Target, a DNA-binding IscR family transcriptional regulator from Actinomycetes: MSATSRLTNAVHALCWLELAARRGRPRLTSAEIAASLASHPVQVRRDLAPLRRAGLVEVAGKGPGGGWSLTRPADAITLQEVSAALGESGPFALHPHLPNQECPVGAGIAPVLDEVYAAVQSAIDRELGRRTVADVLEQTVAPAASS

Starting design, a 69-residue minibinder: NELTEEEEEIVDKFIDLLEEAEELYKKYGEPFKEIFRKMEAAVDNFNGDVEELLKVAEEYLKFAEKYLQ

A model of the two together, with the target as the first chain:
């Protein structure tokens, strides 16, 4: 459940990094990112850590001039890649405990639902793969559509 | 006020432990839920006091060692 907020926060941070870079600021500190998110710097570092491990962002120095930056152009980073880096799973999970194995439903339902949930996850991945960080940024800062 | 470089390293290490705790919660479930949420809260409520992070990290490490043994 908390996974959906993590994806939103991650995409927000990546969009801000790209926009800041376009405005001549090649790196943003955790504090600067936190200000945009209305969060705090330690939470930003937590949110970005899996993206760093996946190679989507990097951090340079902890002193003056340090900060976070994208490692690839924002139009080359799909939302699916961000979601995968966060270790996001689908919206549905099997039972938290082993069900009653003496019941034929309890004994047999998990692999059936696993297959269903894998198909749902594939659809989610496909949809997230159709949009990039740059796409989200452009729609976020675009003027209202005109006819 | 700003954190020192030493304090920043403590925060980085805590975040590493929090990610480890998250993986253990995903793998083992409910036994790790309370300690994981406590570590999350320590980040969410962080006010510059790294000693609180160290305290929670130590609690996590003792819990994980005891449970996995």
């Amino acid at each position: 459940m908390s996974a959906t907020s993590r994806l939103t926060n991650a995409v927000h941070a990546l969009c801000w990094l790209e926009l800041a870079a376009r405005r001549g600021r090649p790196r943003l500190t955790s504090a600067e990112i936190a200000a945009s998110l209305a969060s705090h710097p330690v939470q930003v570092r937590r949110d970005l850590a899996p993206l760093r491990r996946a190679g989507l962002v990097e951090v340079a120095g902890k002193g003056p001039g340090g900060g976070w930056s994208l490692t690839r152009p924002a139009d080359a980073i799909t939302l699916q890649e961000v979601s995968a880096a966060l270790g996001e799973s689908g919206p549905f999970a099997l039972h938290p405990h082993l069900p009653n194995q003496e019941c034929p439903v309890g004994a047999g339902i998990a692999p059936v639902l696993d297959e269903v949930y894998a198909a749902v996850q594939s659809a989610i991945d496909r949809e997230l793969g159709r949009r990039t960080v740059a796409d989200v940024l452009e729609q976020t800062v675009a003027p209202a559509a005109s006819s | 006020n700003e954190l020192t470089e030493e304090e920043e390293e403590i925060v980085d290490k805590f975040i590493d432990l929090l990610e480890e705790a998250e993986e253990l919660y995903k793998k083992y479930g409910e036994p790790f839920k309370e300690i994981f949420r406590k570590m999350e809260a320590a980040v969410d409520n962080f006010n510059g006091d790294v000693e609180e992070l160290l305290k929670v990290a130590e609690e996590y490490l003792k819990f994980a060692e005891k449970y996995l043994q």

The site comprises target R6, V42, Q43, R45, R46, A49, P50, R53 and L86 in helices, with H40 and G87 in loops. All structures and outcomes here are computed predictions, and none has been measured.

## Round 1: E9N

Problem: What does E9N, in binder helix 1, do to the starting design?

Solution: Predicted binding stays about the same. Neither version has a reliable placement on the target, so there are no contacts to compare. The starting design remains the current lead.

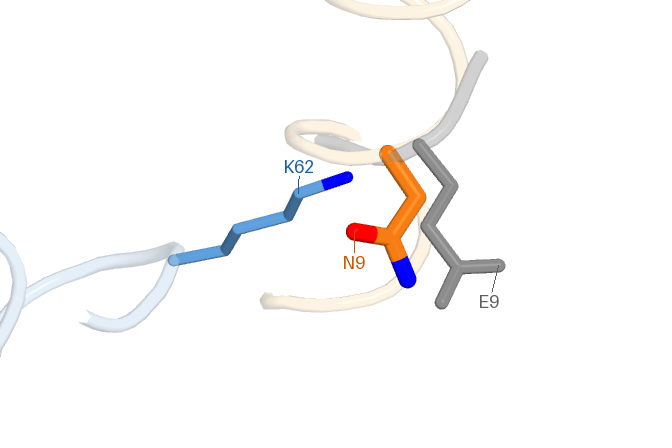
E9N near target K62, with the old side chain gray, the new one orange and the target blue. The close-ups each come from a single predicted structure, whose polar contacts are dashed; the discussion ignores those that don't recur across predictions.

## Round 2: V43S

Problem: How does V43S, a small polar replacement in helix 2, fare?

Solution: It is predicted to bind worse and is dropped. Serine offers less nonpolar surface than valine, but with both placements uncertain, contacts cannot confirm that explanation.

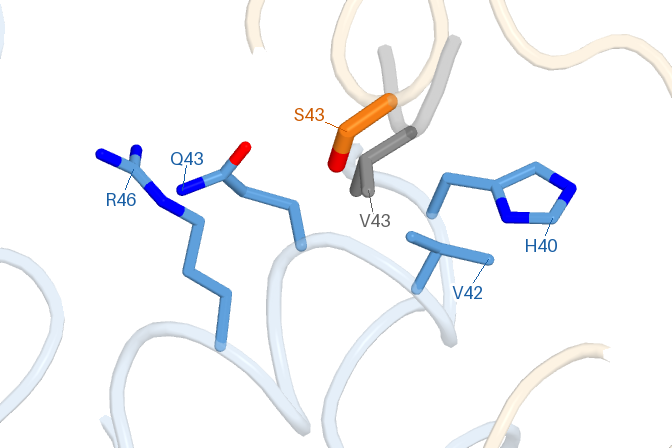
V43S with target H40, V42, Q43 and R46.

## Round 3: E19M

Problem: E19M trades an acid in helix 1 for a flexible, nonpolar side chain. What follows?

Solution: The design is predicted to bind far better and becomes the current lead. It now adopts a well-defined pose, with M19 against target A49, P50 and R53. Methionine probably suits the nonpolar surface of alanine, proline and the arginine stem.

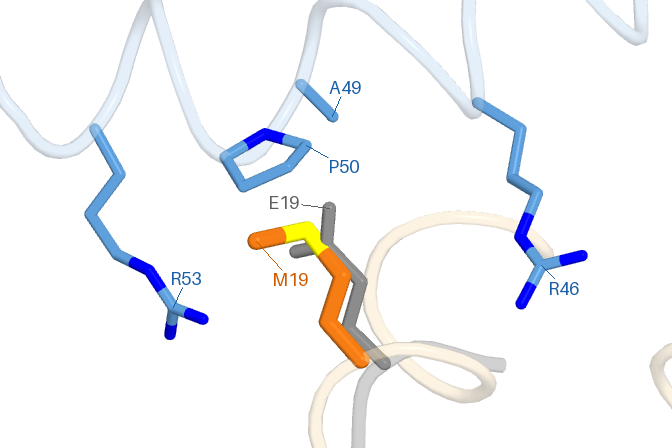
E19M with target R46, A49, P50 and R53.

## Round 4: I15W

Problem: What happens when I15W puts a large aromatic ring in helix 1?

Solution: Predicted binding is far worse, so I15 stays. Isoleucine rests against target R45 and R46, whereas the variant has no dependable pose. Tryptophan may be too bulky for that space.

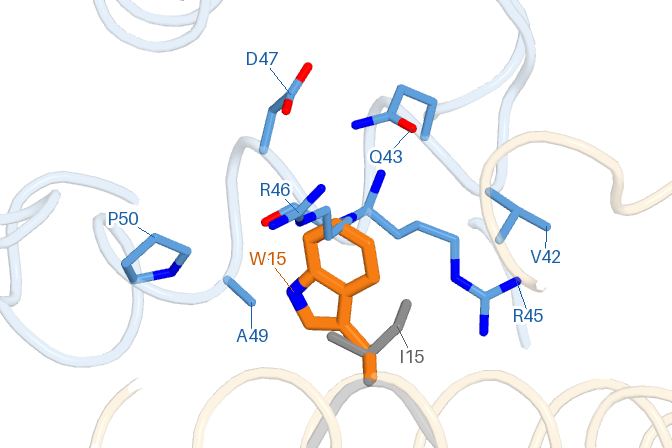
I15W laid onto the earlier design's pose, near target V42, R45, R46 and A49.

## Round 5: D16E

Problem: Does lengthening an acid in helix 1 through D16E matter?

Solution: The prediction is essentially unchanged, and D16 is retained. Aspartate only grazes target R52 and glutamate finds no lasting partner, suggesting a peripheral position.

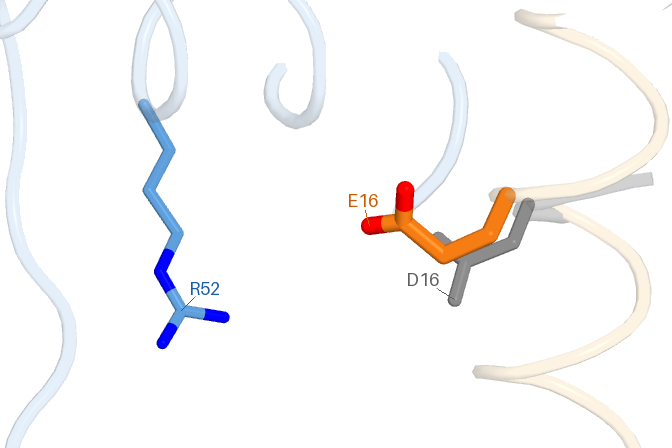
D16E beside target R52.

## Round 6: I15L

Problem: I15L keeps the side chain's size but moves its branch. What is the effect?

Solution: This variant is predicted to bind far worse and is set aside. The fit of I15 against target R45 and R46 gives way to an uncertain placement. Together with tryptophan, this suggests that shape matters here beyond hydrophobicity.

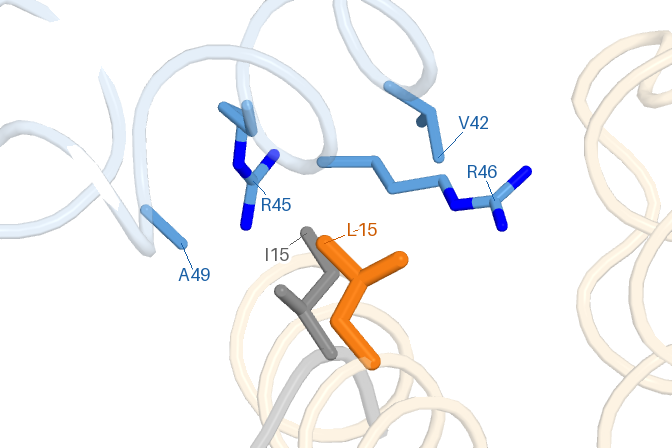
I15L with target V42, R45, R46 and A49.

## Round 7: M19W

Problem: How does the bulkier M19W compare with the current lead?

Solution: The two are predicted to bind about equally, so M19 stays. Tryptophan keeps target P50, exchanges A49 and R53 for R6 and R46, and hydrogen-bonds to the R46 backbone. Binder I15, E22 and F46 gain contacts, while binder K26 loses its hydrogen bond to target G87. These changes may cancel out.

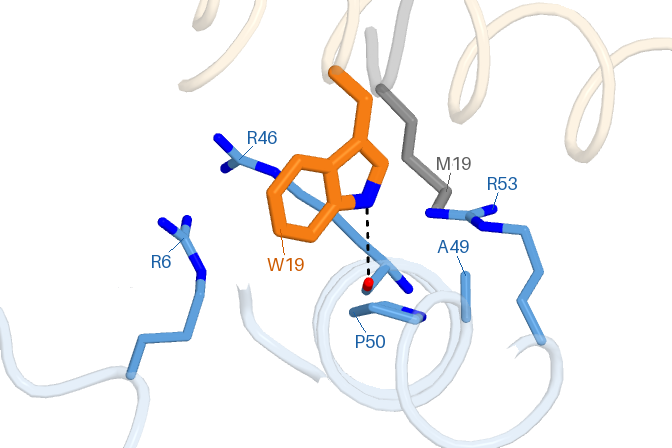
M19W with target R6, R46, A49, P50 and R53.

## Round 8: E40R

Problem: E40R reverses a charge in helix 2. How does the design respond?

Solution: It is predicted to bind far worse, and the replacement is rejected. E40 lies against target R46 and forms a salt bridge with it, while the variant cannot be placed reliably. Repulsion between the arginines is a likely cause.

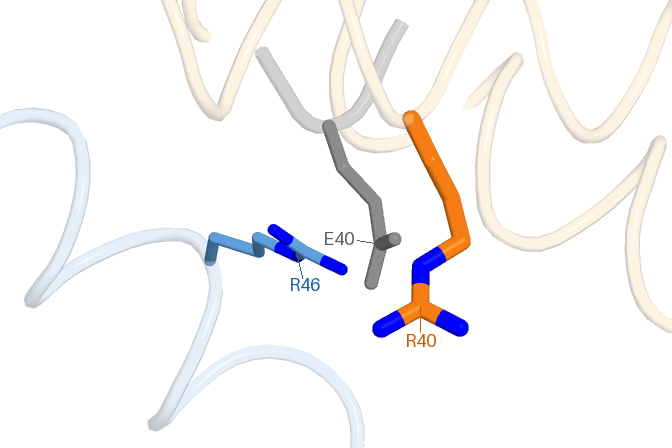
E40R beside target R46.

## Round 9: E40Q

Problem: What about E40Q, which is similar in shape but neutral?

Solution: Predicted binding is worse, so E40 remains. Glutamine still touches target R46 but cannot form the salt bridge. Binder V11 and V43 lose packing, although binder E23 and D44 gain salt bridges to target R53 and R46, respectively. Both replacements at position 40 suggest that its negative charge matters.

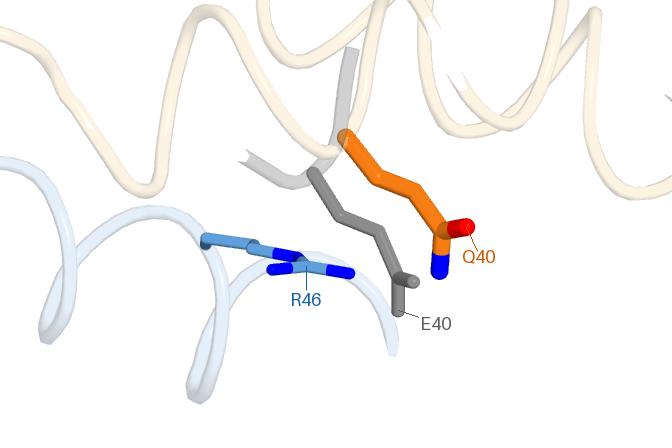
E40Q beside target R46.

## Round 10: V43G

Problem: What comes of removing a helix 2 side chain with V43G?

Solution: The variant is predicted to bind far worse and is discarded. V43 nestles against target V42 and Q43, with a backbone hydrogen bond to H40; with glycine, the pose becomes uncertain. Lost nonpolar bulk could explain both this and the serine result, and glycine may also loosen the helix.

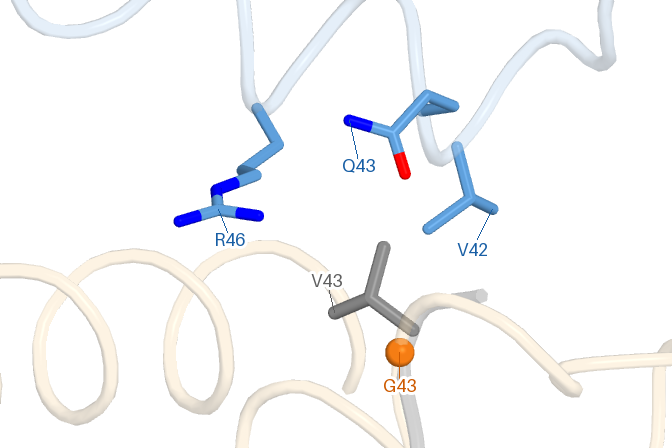
V43G laid onto the earlier design's pose, with target V42, Q43 and R46.

## Round 11: E8W

Problem: E8W swaps an acid for an aromatic early in helix 1. Where does that leave the design?

Solution: Predicted binding is about level, and E8 is kept. Glutamate makes a salt bridge and a backbone hydrogen bond to target R45 and touches P64. Tryptophan instead lies against target P41, V42 and R45. This packing, with new contacts from binder E5 and E23, may offset the lost bonds and binder V11's lost contact with R45.

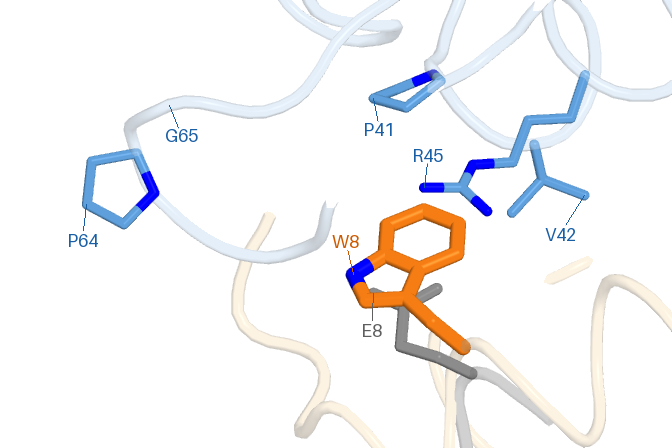
E8W with target P41, V42, R45, P64 and G65.

## Round 12: M19D

Problem: How does a short acid perform in M19D?

Solution: It is predicted to bind worse, so methionine stays. Aspartate forms a salt bridge with target R46 but gives up the packing against A49, P50 and R53. Contacts elsewhere shift just as with tryptophan, which points to the missing nonpolar surface as the cost.

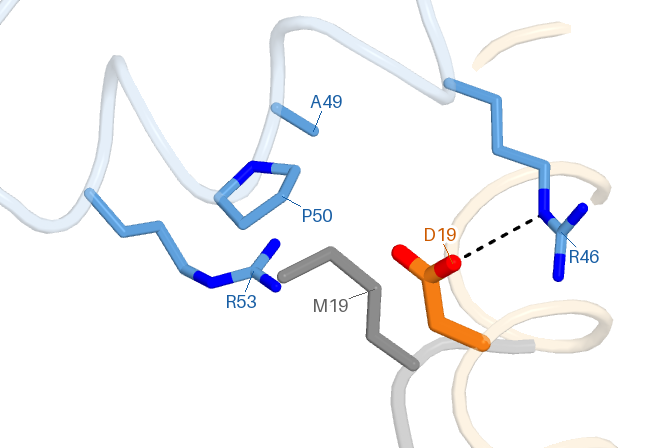
M19D with target R46, A49, P50 and R53.

## Round 13: D44K

Problem: D44K turns a negative charge positive in helix 2. What results?

Solution: The variant is predicted to bind better and takes over as the current lead. D44 merely brushes target H40 and Q43, whereas K44 makes a backbone hydrogen bond to H40. Lysine favors helices more than aspartate does and may help seat this segment.

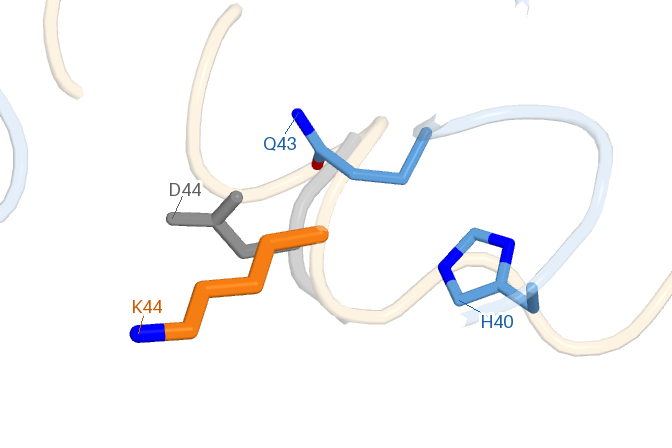
D44K with target H40 and Q43.

## Round 14: E22A

Problem: What does trimming a helix 1 glutamate through E22A do?

Solution: Predicted binding becomes far worse, and E22 is retained. Its salt bridge to target R6 disappears, and alanine makes no lasting contact. Binder K26 also loses its hydrogen bond to the target G87 backbone, so E22 may anchor this end of the helix.

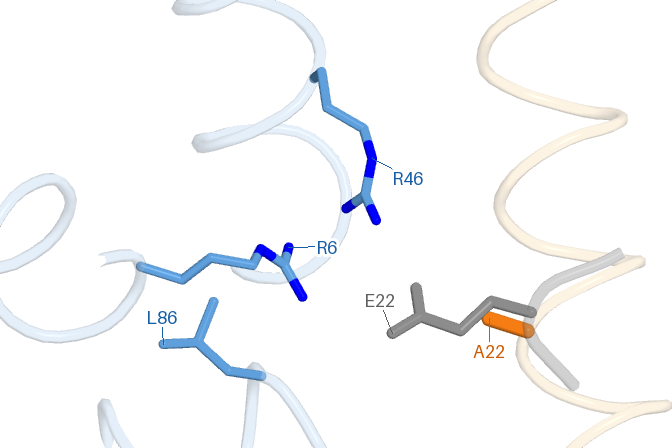
E22A with target R6, R46 and L86.

## Round 15: K62A

Problem: Does K62A, in binder helix 3, make a difference?

Solution: The design is predicted to bind better, making it the current lead. Neither residue engages the target consistently, so contacts do not explain the gain. An effect on the binder's own fold is possible.

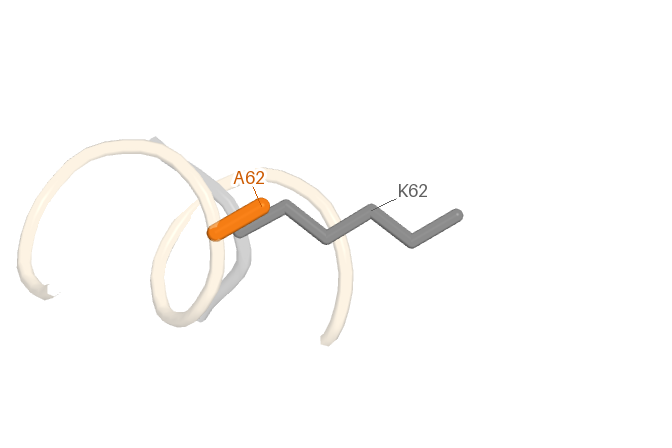
Binder K62A, with no target residue near enough to draw.

## Round 16: E34P

Problem: How does E34P, a proline in helix 2, affect the design?

Solution: It is predicted to bind worse and is not kept. Neither residue holds a target contact, and added packing between binder E40 and target R46 does not explain the decline. Proline lacks a backbone NH and may disturb the helix.

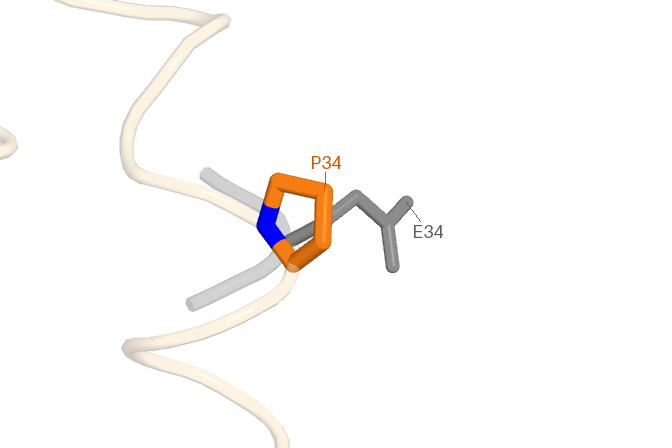
E34P, with no target residue near enough to draw.

## The resulting design

The best design overall carries E19M+D44K+K62A. It has a confidently modelled interface and is predicted to bind far better than the start.

Final sequence: NELTEEEEEIVDKFIDLLMEAEELYKKYGEPFKEIFRKMEAAVKNFNGDVEELLKVAEEYLAFAEKYLQ

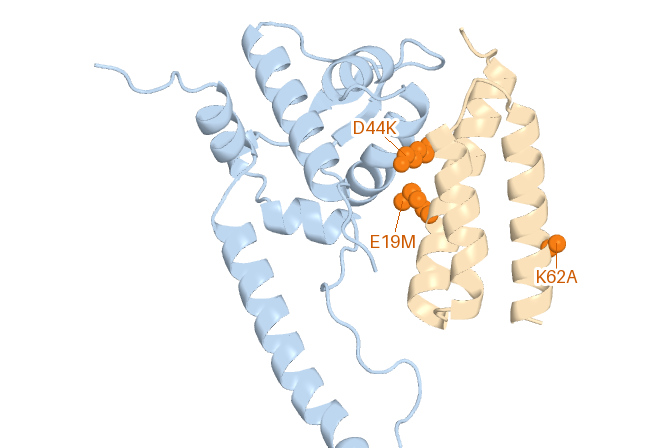
The final complex, with the target pale blue, the binder pale orange and the E19M+D44K+K62A side chains as orange spheres.

## What this target wants

The predictions favor acids facing the target's arginines. Binder E22 pairs with target R6 and R46, and binder E40 with R46. Binder E8 and D12 meet target R45, and binder E23 meets target R53, although position 8 tolerates tryptophan and the other two are untested.

They also favor well-fitted nonpolar side chains: isoleucine at 15 against target R45 and R46, valine at 43 against target V42 and Q43, and methionine or tryptophan at 19 over target P50. Lysine is preferred to aspartate at 44, beside target H40, and alanine to lysine at 62, away from the interface.

The predictions argue against removing the charge at binder positions 22 or 40, putting an acid at 19, using leucine or tryptophan at 15, shrinking V43, or placing proline at 34.